# Fitting an antibody to a PadR-family regulator

The target was a bacterial transcription regulator, a PadR N-terminal domain-containing protein: MKSDALRGHLDALLLATLDGGHLHGYAIIEALQLRSGGALTLPTGTVYPALRRLETAGLVAGEWSTVGGRRRRTYRLTKAGQRALAAERTAWREFTTAIEGVLGGGPWPAQA

The starting antibody Fv, with its heavy chain (HC) and light chain (LC) each numbered sequentially: VH: QVQLQESGPGLVKPSETLSLTCTVSGFSISDDLLHWVRQAPGKGLEWLGVIFGDDFDPYNTPFTSRLTISVDTSKNQFSLKLSSVTAADTAVYYCARGLDTDDNHWGQGTLVTVSS VL: EIVLTQSPDFQSVTPKEKVTITCRASQSVYNLLHWYQQKPDQSPKLLIKHATELASGIPSRFSGSGSGTDFTLTINSLEAEDAATYYCQQHHSEILTFGQGTKLEIK

A model of the two together, with the target as the first chain:
Amino acid sequence: MKSDALRGHLDALLLATLDGGHLHGYAIIEALQLRSGGALTLPTGTVYPALRRLETAGLVAGEWSTVGGRRRRTYRLTKAGQRALAAERTAWREFTTAIEGVLGGGPWPAQA
Amino acid sequence: QVQLQESGPGLVKPSETLSLTCTVSGFSISDDLLHWVRQAPGKGLEWLGVIFGDDFDPYNTPFTSRLTISVDTSKNQFSLKLSSVTAADTAVYYCARGLDTDDNHWGQGTLVTVSS
Amino acid sequence: EIVLTQSPDFQSVTPKEKVTITCRASQSVYNLLHWYQQKPDQSPKLLIKHATELASGIPSRFSGSGSGTDFTLTINSLEAEDAATYYCQQHHSEILTFGQGTKLEIK
Repeated sequence: MKSDALRGHLDALLLATLDGGHLHGYAIIEALQLRSGGALTLPTGTVYPALRRLETAGLVAGEWSTVGGRRRRTYRLTKAGQRALAAERTAWREFTTAIEGVLGGGPWPAQA
Repeated sequence: QVQLQESGPGLVKPSETLSLTCTVSGFSISDDLLHWVRQAPGKGLEWLGVIFGDDFDPYNTPFTSRLTISVDTSKNQFSLKLSSVTAADTAVYYCARGLDTDDNHWGQGTLVTVSS
Repeated sequence: EIVLTQSPDFQSVTPKEKVTITCRASQSVYNLLHWYQQKPDQSPKLLIKHATELASGIPSRFSGSGSGTDFTLTINSLEAEDAATYYCQQHHSEILTFGQGTKLEIK
């Protein structure tokens, strides 16, 4: 899959990296890369502004903590973020089901 | 339309603090990662550090102990302070946008000489 | 820290010929590598973004290739105005690094 197609879903993918935990920004970048098998290898200049956008929208919350002897801003989902992620997962399942119905080579529907 | 301009003293004495300001126009400094880069005369480019708004994650550069990067959002400016300078810190200093994305812009650079 | 090693350090070149400059990274930077041109007394100018994409306003005689650790900048038909120093730069790691530079001069 081309990386441009994946970038169109960046906000939802960021929320997914924070599901059930909290991560600092660079750990989020590493998680995207690892979980996408390398397809989502994104620079800080793409990810950090997206995290600020999500924080401003109330979907993630940032707080300072110490990691490895350094202060880092870590992010977690808010309740609104959890709801947005669930909605994105539902929308994605509906979308991919429709796409698979055509591209997946399934049986043609009966003619009207 | 996007412009970055470095300003500050061109001469700094050894052991003192080098202080530079980058004034940006055409975008808000709170919207992007902003960088300082320097180039000693006849040498290559050396990245110094980055900032993103007032609350960016700590950077981990060889200069961390001497370097402070800060922002003034009301003036759309960000600044560099480098303490305890020596002749090795003589360079052209650039501010830049887009070293880590595809929207790339550089200031024209300013020479800072460290000399008695 | 990711070290970028360019080759050659210097090359004297003839107009109209093809020029190849290489950049080798000490570990994979995937496609997160930019190429810059710098003329004397000027700031660097982005030529190639993300290893292969031509930057806006850059002539098509410039191209980039490679991924991972091995990258190439190519000037297909050199023009006199291309005499400059060229740098690669990675933005995969938290610490950004530049190659040491390649100076091209016209014979």

All structures and binding outcomes here were computed rather than measured.

## CDR-H2 and the light-chain loops

In the first trial, HC F56V/LC S93T/LC E94S made predicted binding far weaker. HC F56, in CDR-H2, had rested against target Y48. In CDR-L3, LC S93 had grazed target Y26, while LC E94 lay against that ring and formed a salt bridge with target R72. The variant could not be placed reliably on the target. Losing an aromatic ring and a charge together may have been too much, but no single swap could be blamed.

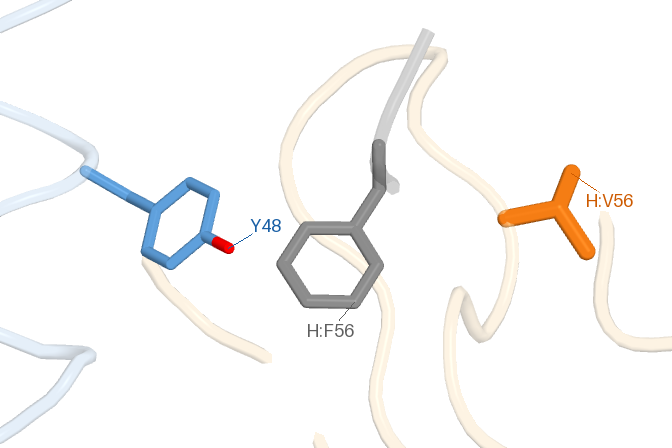
HC F56V near target Y48, with the variant laid onto the earlier pose (old side chain gray, new one orange, target residues blue). Each close-up shows one of several predicted models, with close polar atoms joined by dashes; some don't hold up in repeat predictions, and the text doesn't count them.

The LC Y30M variant was predicted to bind far worse than the starting design. This CDR-L1 tyrosine had hydrogen-bonded to target Q33 and leaned on both Q33 and T41 of the target. Methionine has neither ring nor hydroxyl, and no convincing complex emerged, which suggested that it was a poor substitute in this background. The starting design remained the current lead.

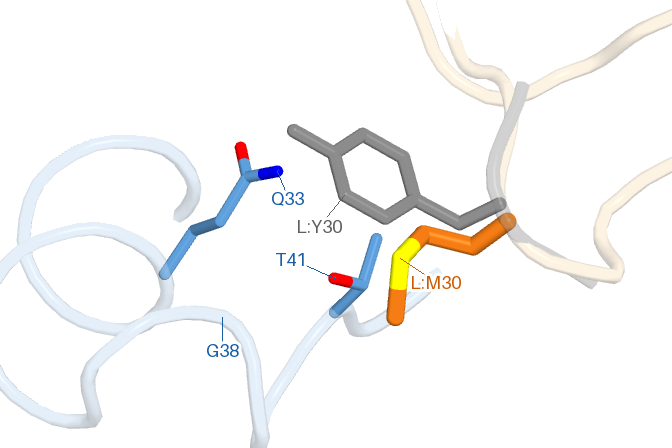
LC Y30M beside target Q33, G38 and T41.

Against the current lead, HC P58E/HC G98N/LC N31Y won on predicted affinity. None of the old residues had steadily touched the target. Now HC E58, in CDR-H2, formed salt bridges with target R70 and R72, and LC Y31, in CDR-L1, hydrogen-bonded to the backbone of target T41. HC N98, in CDR-H3, made no lasting contact, and HC D55 lost its salt bridge to target R73. An acid facing two arginines and a longer side chain reaching the backbone were both plausible gains, though neither was tested alone. All three swaps were carried forward.

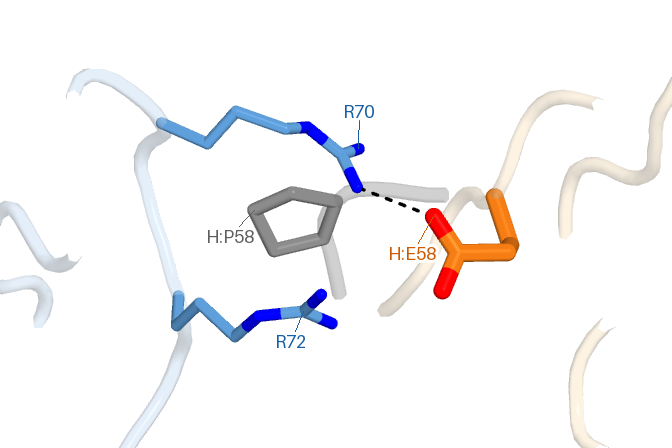
HC P58E with target R70 and R72, the old binder laid onto the new pose.

With HC D55I in CDR-H2, modelled binding was about level with the current lead. Aspartate had formed a salt bridge with target R52, whereas isoleucine lay against target R52 and R73. Elsewhere, LC H91 lost touch with target P43. Arginine has a hydrocarbon stem as well as a charged tip, so nonpolar contact may have made up for the missing ion pair. The swap was not kept.

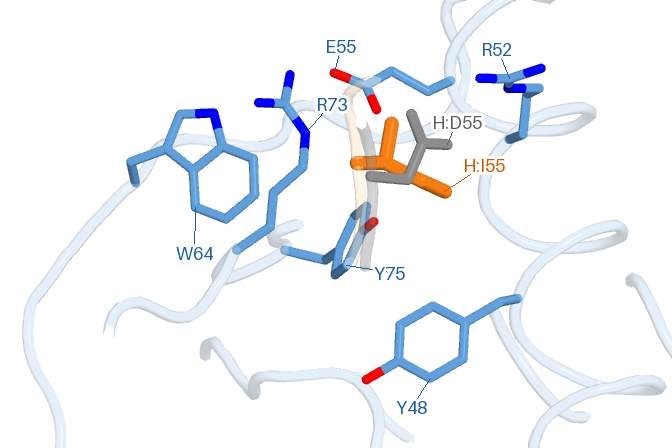
HC D55I among target Y48, R52, E55 and R73.

LC Y30S made little difference to predicted binding. Serine still touched target T41 but gave up the contacts with target Q33. LC H91 came away from target P43, while HC D100 gained contact with that proline and a hydrogen bond to the backbone of target G45. Tyrosine thus seemed dispensable here, despite the earlier methionine result. Support from the new LC Y31 could explain this, but the replacement and the background both differed. LC Y30 stayed.

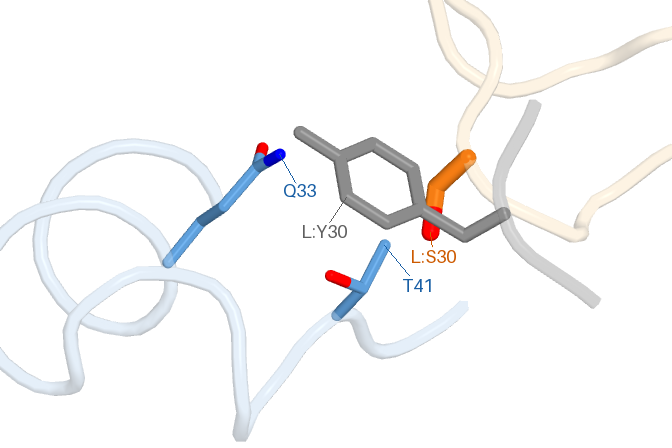
LC Y30S next to target Q33 and T41.

## Around target P43, T44 and G45

The HC D100F variant was expected to bind far worse than the current lead. The CDR-H3 aspartate had hydrogen-bonded to target T44, near the start of a helix, where exposed backbone amides often welcome an acid. Phenylalanine is bulkier and cannot make that bond, which probably explained why no dependable binding arrangement was found. The swap was dropped.

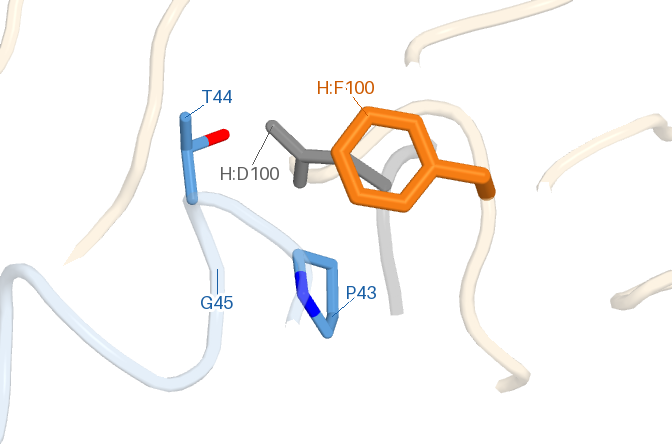
HC D100F beside target P43, T44 and G45.

HC L33K lost heavily to the current lead on computed affinity. The CDR-H1 leucine had sat against target G45 and P49, a surface with no negative charge to pair with lysine. The variant's placement was too uncertain to read contacts from, but the cost of burying a charge was a likely cause. Leucine was retained.

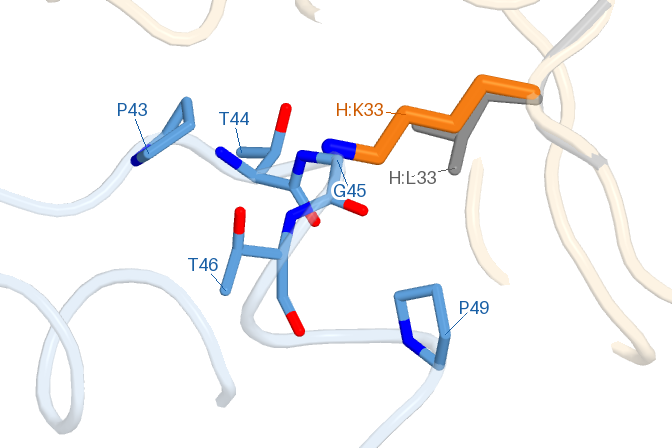
HC L33K near target T44, G45 and P49, with the variant laid onto the earlier pose.

With LC L96W in CDR-L3, predicted binding went up. Leucine had made no consistent contact, and tryptophan only brushed target Y26 and T44, but other contacts shifted. HC F56 gained contact with target Y26. HC D100 settled against target P43 and traded its earlier hydrogen bond with target T44 for one to that residue's backbone, while HC L33 lost target P49. The large ring may have helped indirectly by reseating neighbouring loops. This variant became the current lead.

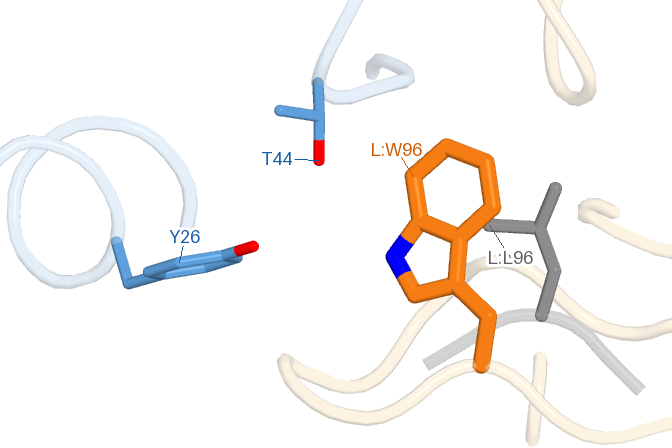
LC L96W with target Y26 and T44.

## The arginine-rich strand and CDR-L2

HC D57E left modelled binding essentially unchanged. The CDR-H2 aspartate had formed a salt bridge with target R71, which the longer glutamate only skimmed. That bridge apparently contributed little, as is common for ion pairs exposed to water. The swap was set aside.

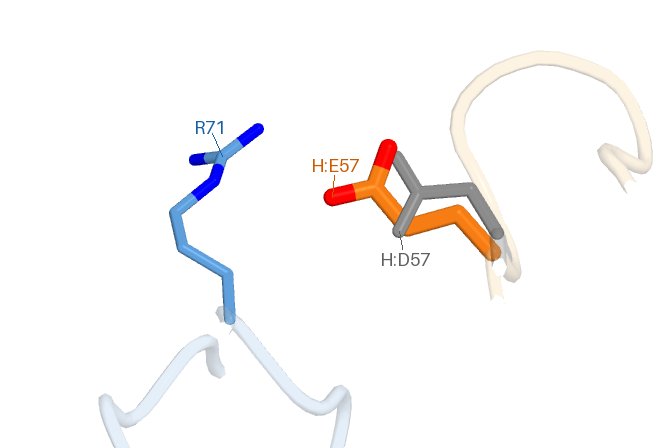
HC D57E beside target R71.

The LC A55E variant was predicted to bind better than the current lead. Neither residue at this CDR-L2 position steadily touched the target. Elsewhere, LC Y31 gained a hydrogen bond to target R7, and HC F56 lost its contact with target Y26. These changes did not clearly explain the gain, although extra negative charge might suit so arginine-rich a site. The swap was carried forward.

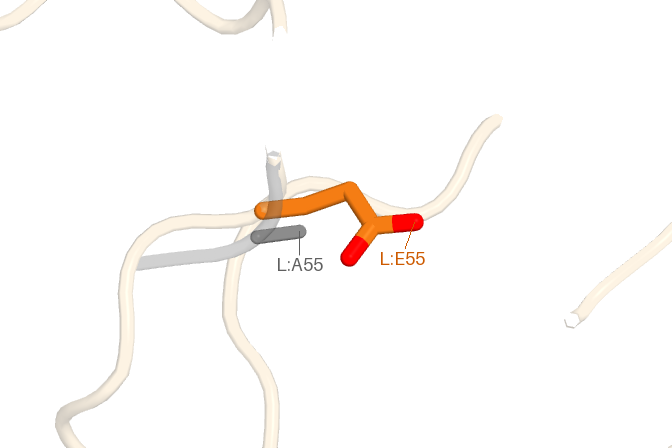
LC A55E, with no target residue close enough to be drawn.

## The target's T41 loop and the arginine contacts

Against the current lead, HC D55W/HC D100Y/LC Y31F lost by a wide margin on predicted affinity. HC D55 had paired with target R52, and HC D100 had hydrogen-bonded to the backbone of target T44 and G45. LC Y31 had bonded to target R7 and the backbone of target T41. The swaps removed both acids and the LC Y31 hydroxyl, and no credible complex resulted. An aromatic ring at HC 100 echoed HC D100F, but its share of the loss could not be separated out.

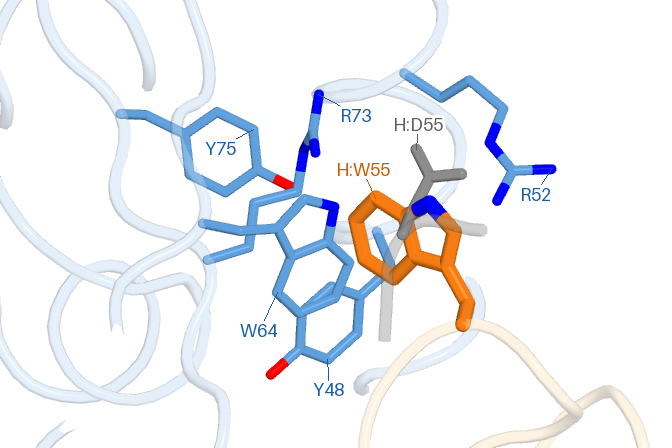
HC D55W among target Y48, R52, W64 and R73.

With LC L32I, computed binding fell far below the current lead. The CDR-L1 leucine had nestled against target T41 and P43, and the variant had no trustworthy fit. Isoleucine is the same size but branches closer to the backbone, so shape probably mattered here beyond hydrophobicity alone.

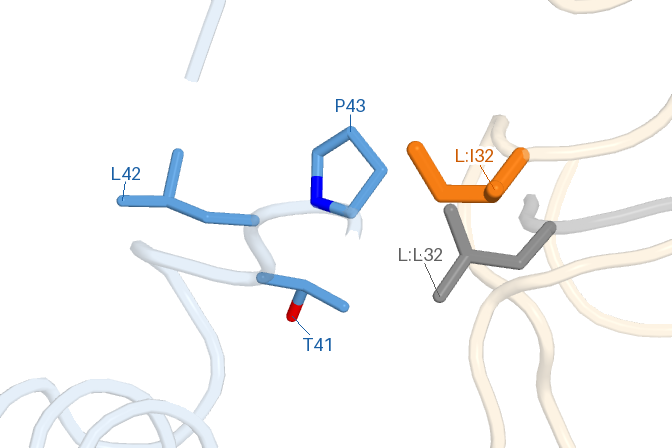
LC L32I beside target T41, L42 and P43.

LC E94R made no appreciable difference to predicted binding. Arginine kept the contact with target Y26, but the salt bridge to target R72 gave way to two positive charges close together. Tolerance of this reversal suggested that a long side chain against the ring mattered more than the ion pair. The current lead kept its glutamate.

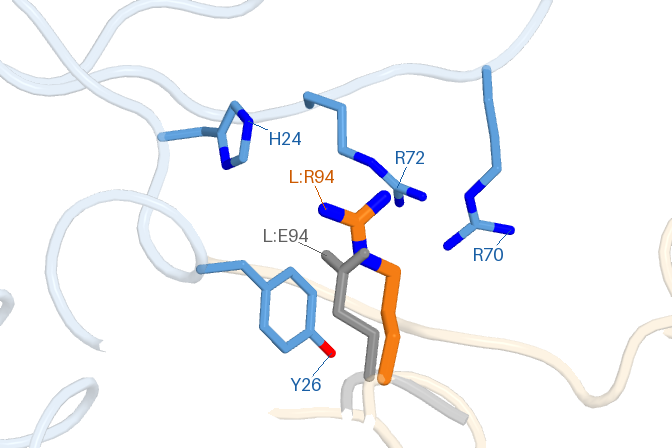
LC E94R with target H24, Y26, R70 and R72.

The HC S30D/LC Y30I/LC Y31N variant bound worse than the current lead in the predictions. HC D30, in CDR-H1, preserved the backbone hydrogen bond to target R52. LC I30 still touched target Q33 and T41, but without the hydrogen bond. LC N31 lost both of the tyrosine's hydrogen bonds and scarcely reached target T41, and LC L32 slipped off target P43. The loosened CDR-L1 grip was a likely cause, though no swap was isolated. None was kept.

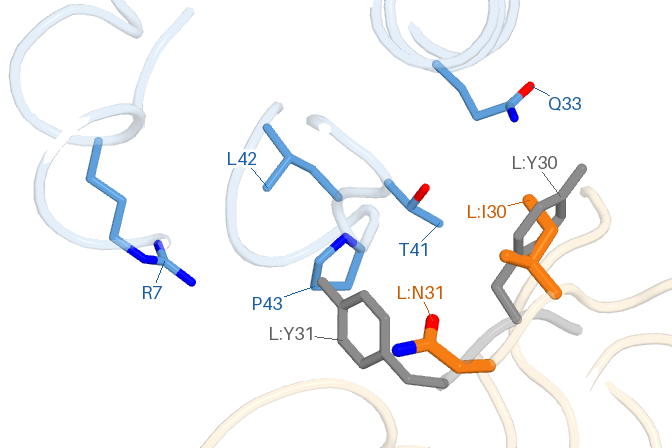
LC Y30I/LC Y31N near target R7, Q33, T41 and P43.

HC D55I, tried again in the newer background, roughly tied with the current lead on predicted affinity. It gave up the salt bridge to target R52 but also removed a negative charge from beside target E55. Isoleucine lay against target Y48, R52 and R73, while LC Y31 lost its bond to target R7. Gains and losses appeared to cancel, and aspartate stayed.

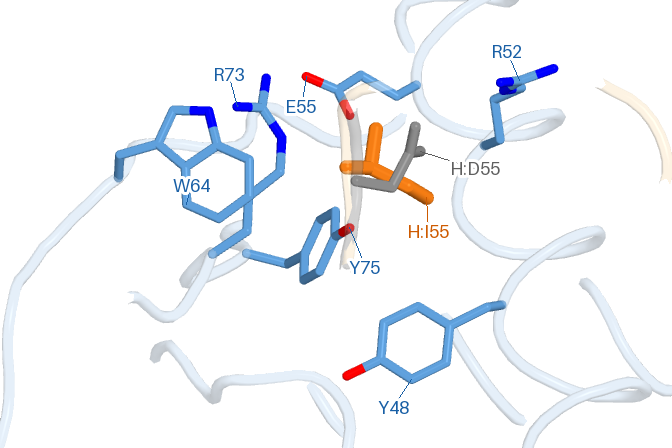
HC D55I surrounded by target Y48, R52, E55 and R73.

## What this target wants

The best design carried HC P58E/HC G98N and LC N31Y/LC A55E/LC L96W. It was predicted to bind far better than the start, with moderate confidence in its modelled interface.

Its sequence: VH: QVQLQESGPGLVKPSETLSLTCTVSGFSISDDLLHWVRQAPGKGLEWLGVIFGDDFDEYNTPFTSRLTISVDTSKNQFSLKLSSVTAADTAVYYCARNLDTDDNHWGQGTLVTVSS VL: EIVLTQSPDFQSVTPKEKVTITCRASQSVYYLLHWYQQKPDQSPKLLIKHATELESGIPSRFSGSGSGTDFTLTINSLEAEDAATYYCQQHHSEIWTFGQGTKLEIK

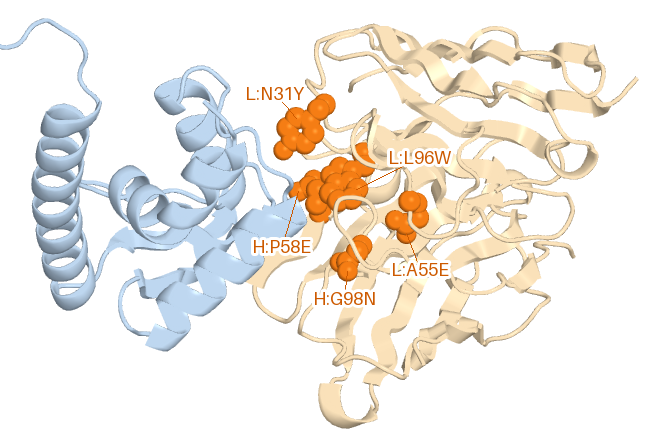
The whole final complex, with the target pale blue, the binder pale orange and side chains that differ from the start as orange spheres.

The predictions favored a close fit to the target's T41 to G45 stretch. That meant leucine at LC 32 and HC 33, and a small acid at HC 100 to accept backbone hydrogen bonds. Tyrosine at LC 31, reaching target T41 and R7, and glutamate at HC 58, facing target R70, arrived in the same favorable combination. The aromatic HC F52 and HC F56 covered target Y48, though neither was tested alone. Tryptophan at LC 96 and glutamate at LC 55 each improved predicted binding with little or no direct contact.

Individual salt bridges at HC 55, HC 57 and LC 94 appeared negotiable, and LC 30 tolerated serine in a later background. The predictions argued against an aromatic ring at HC 100, lysine at HC 33, isoleucine at LC 32 and, at least in the starting design, methionine at LC 30.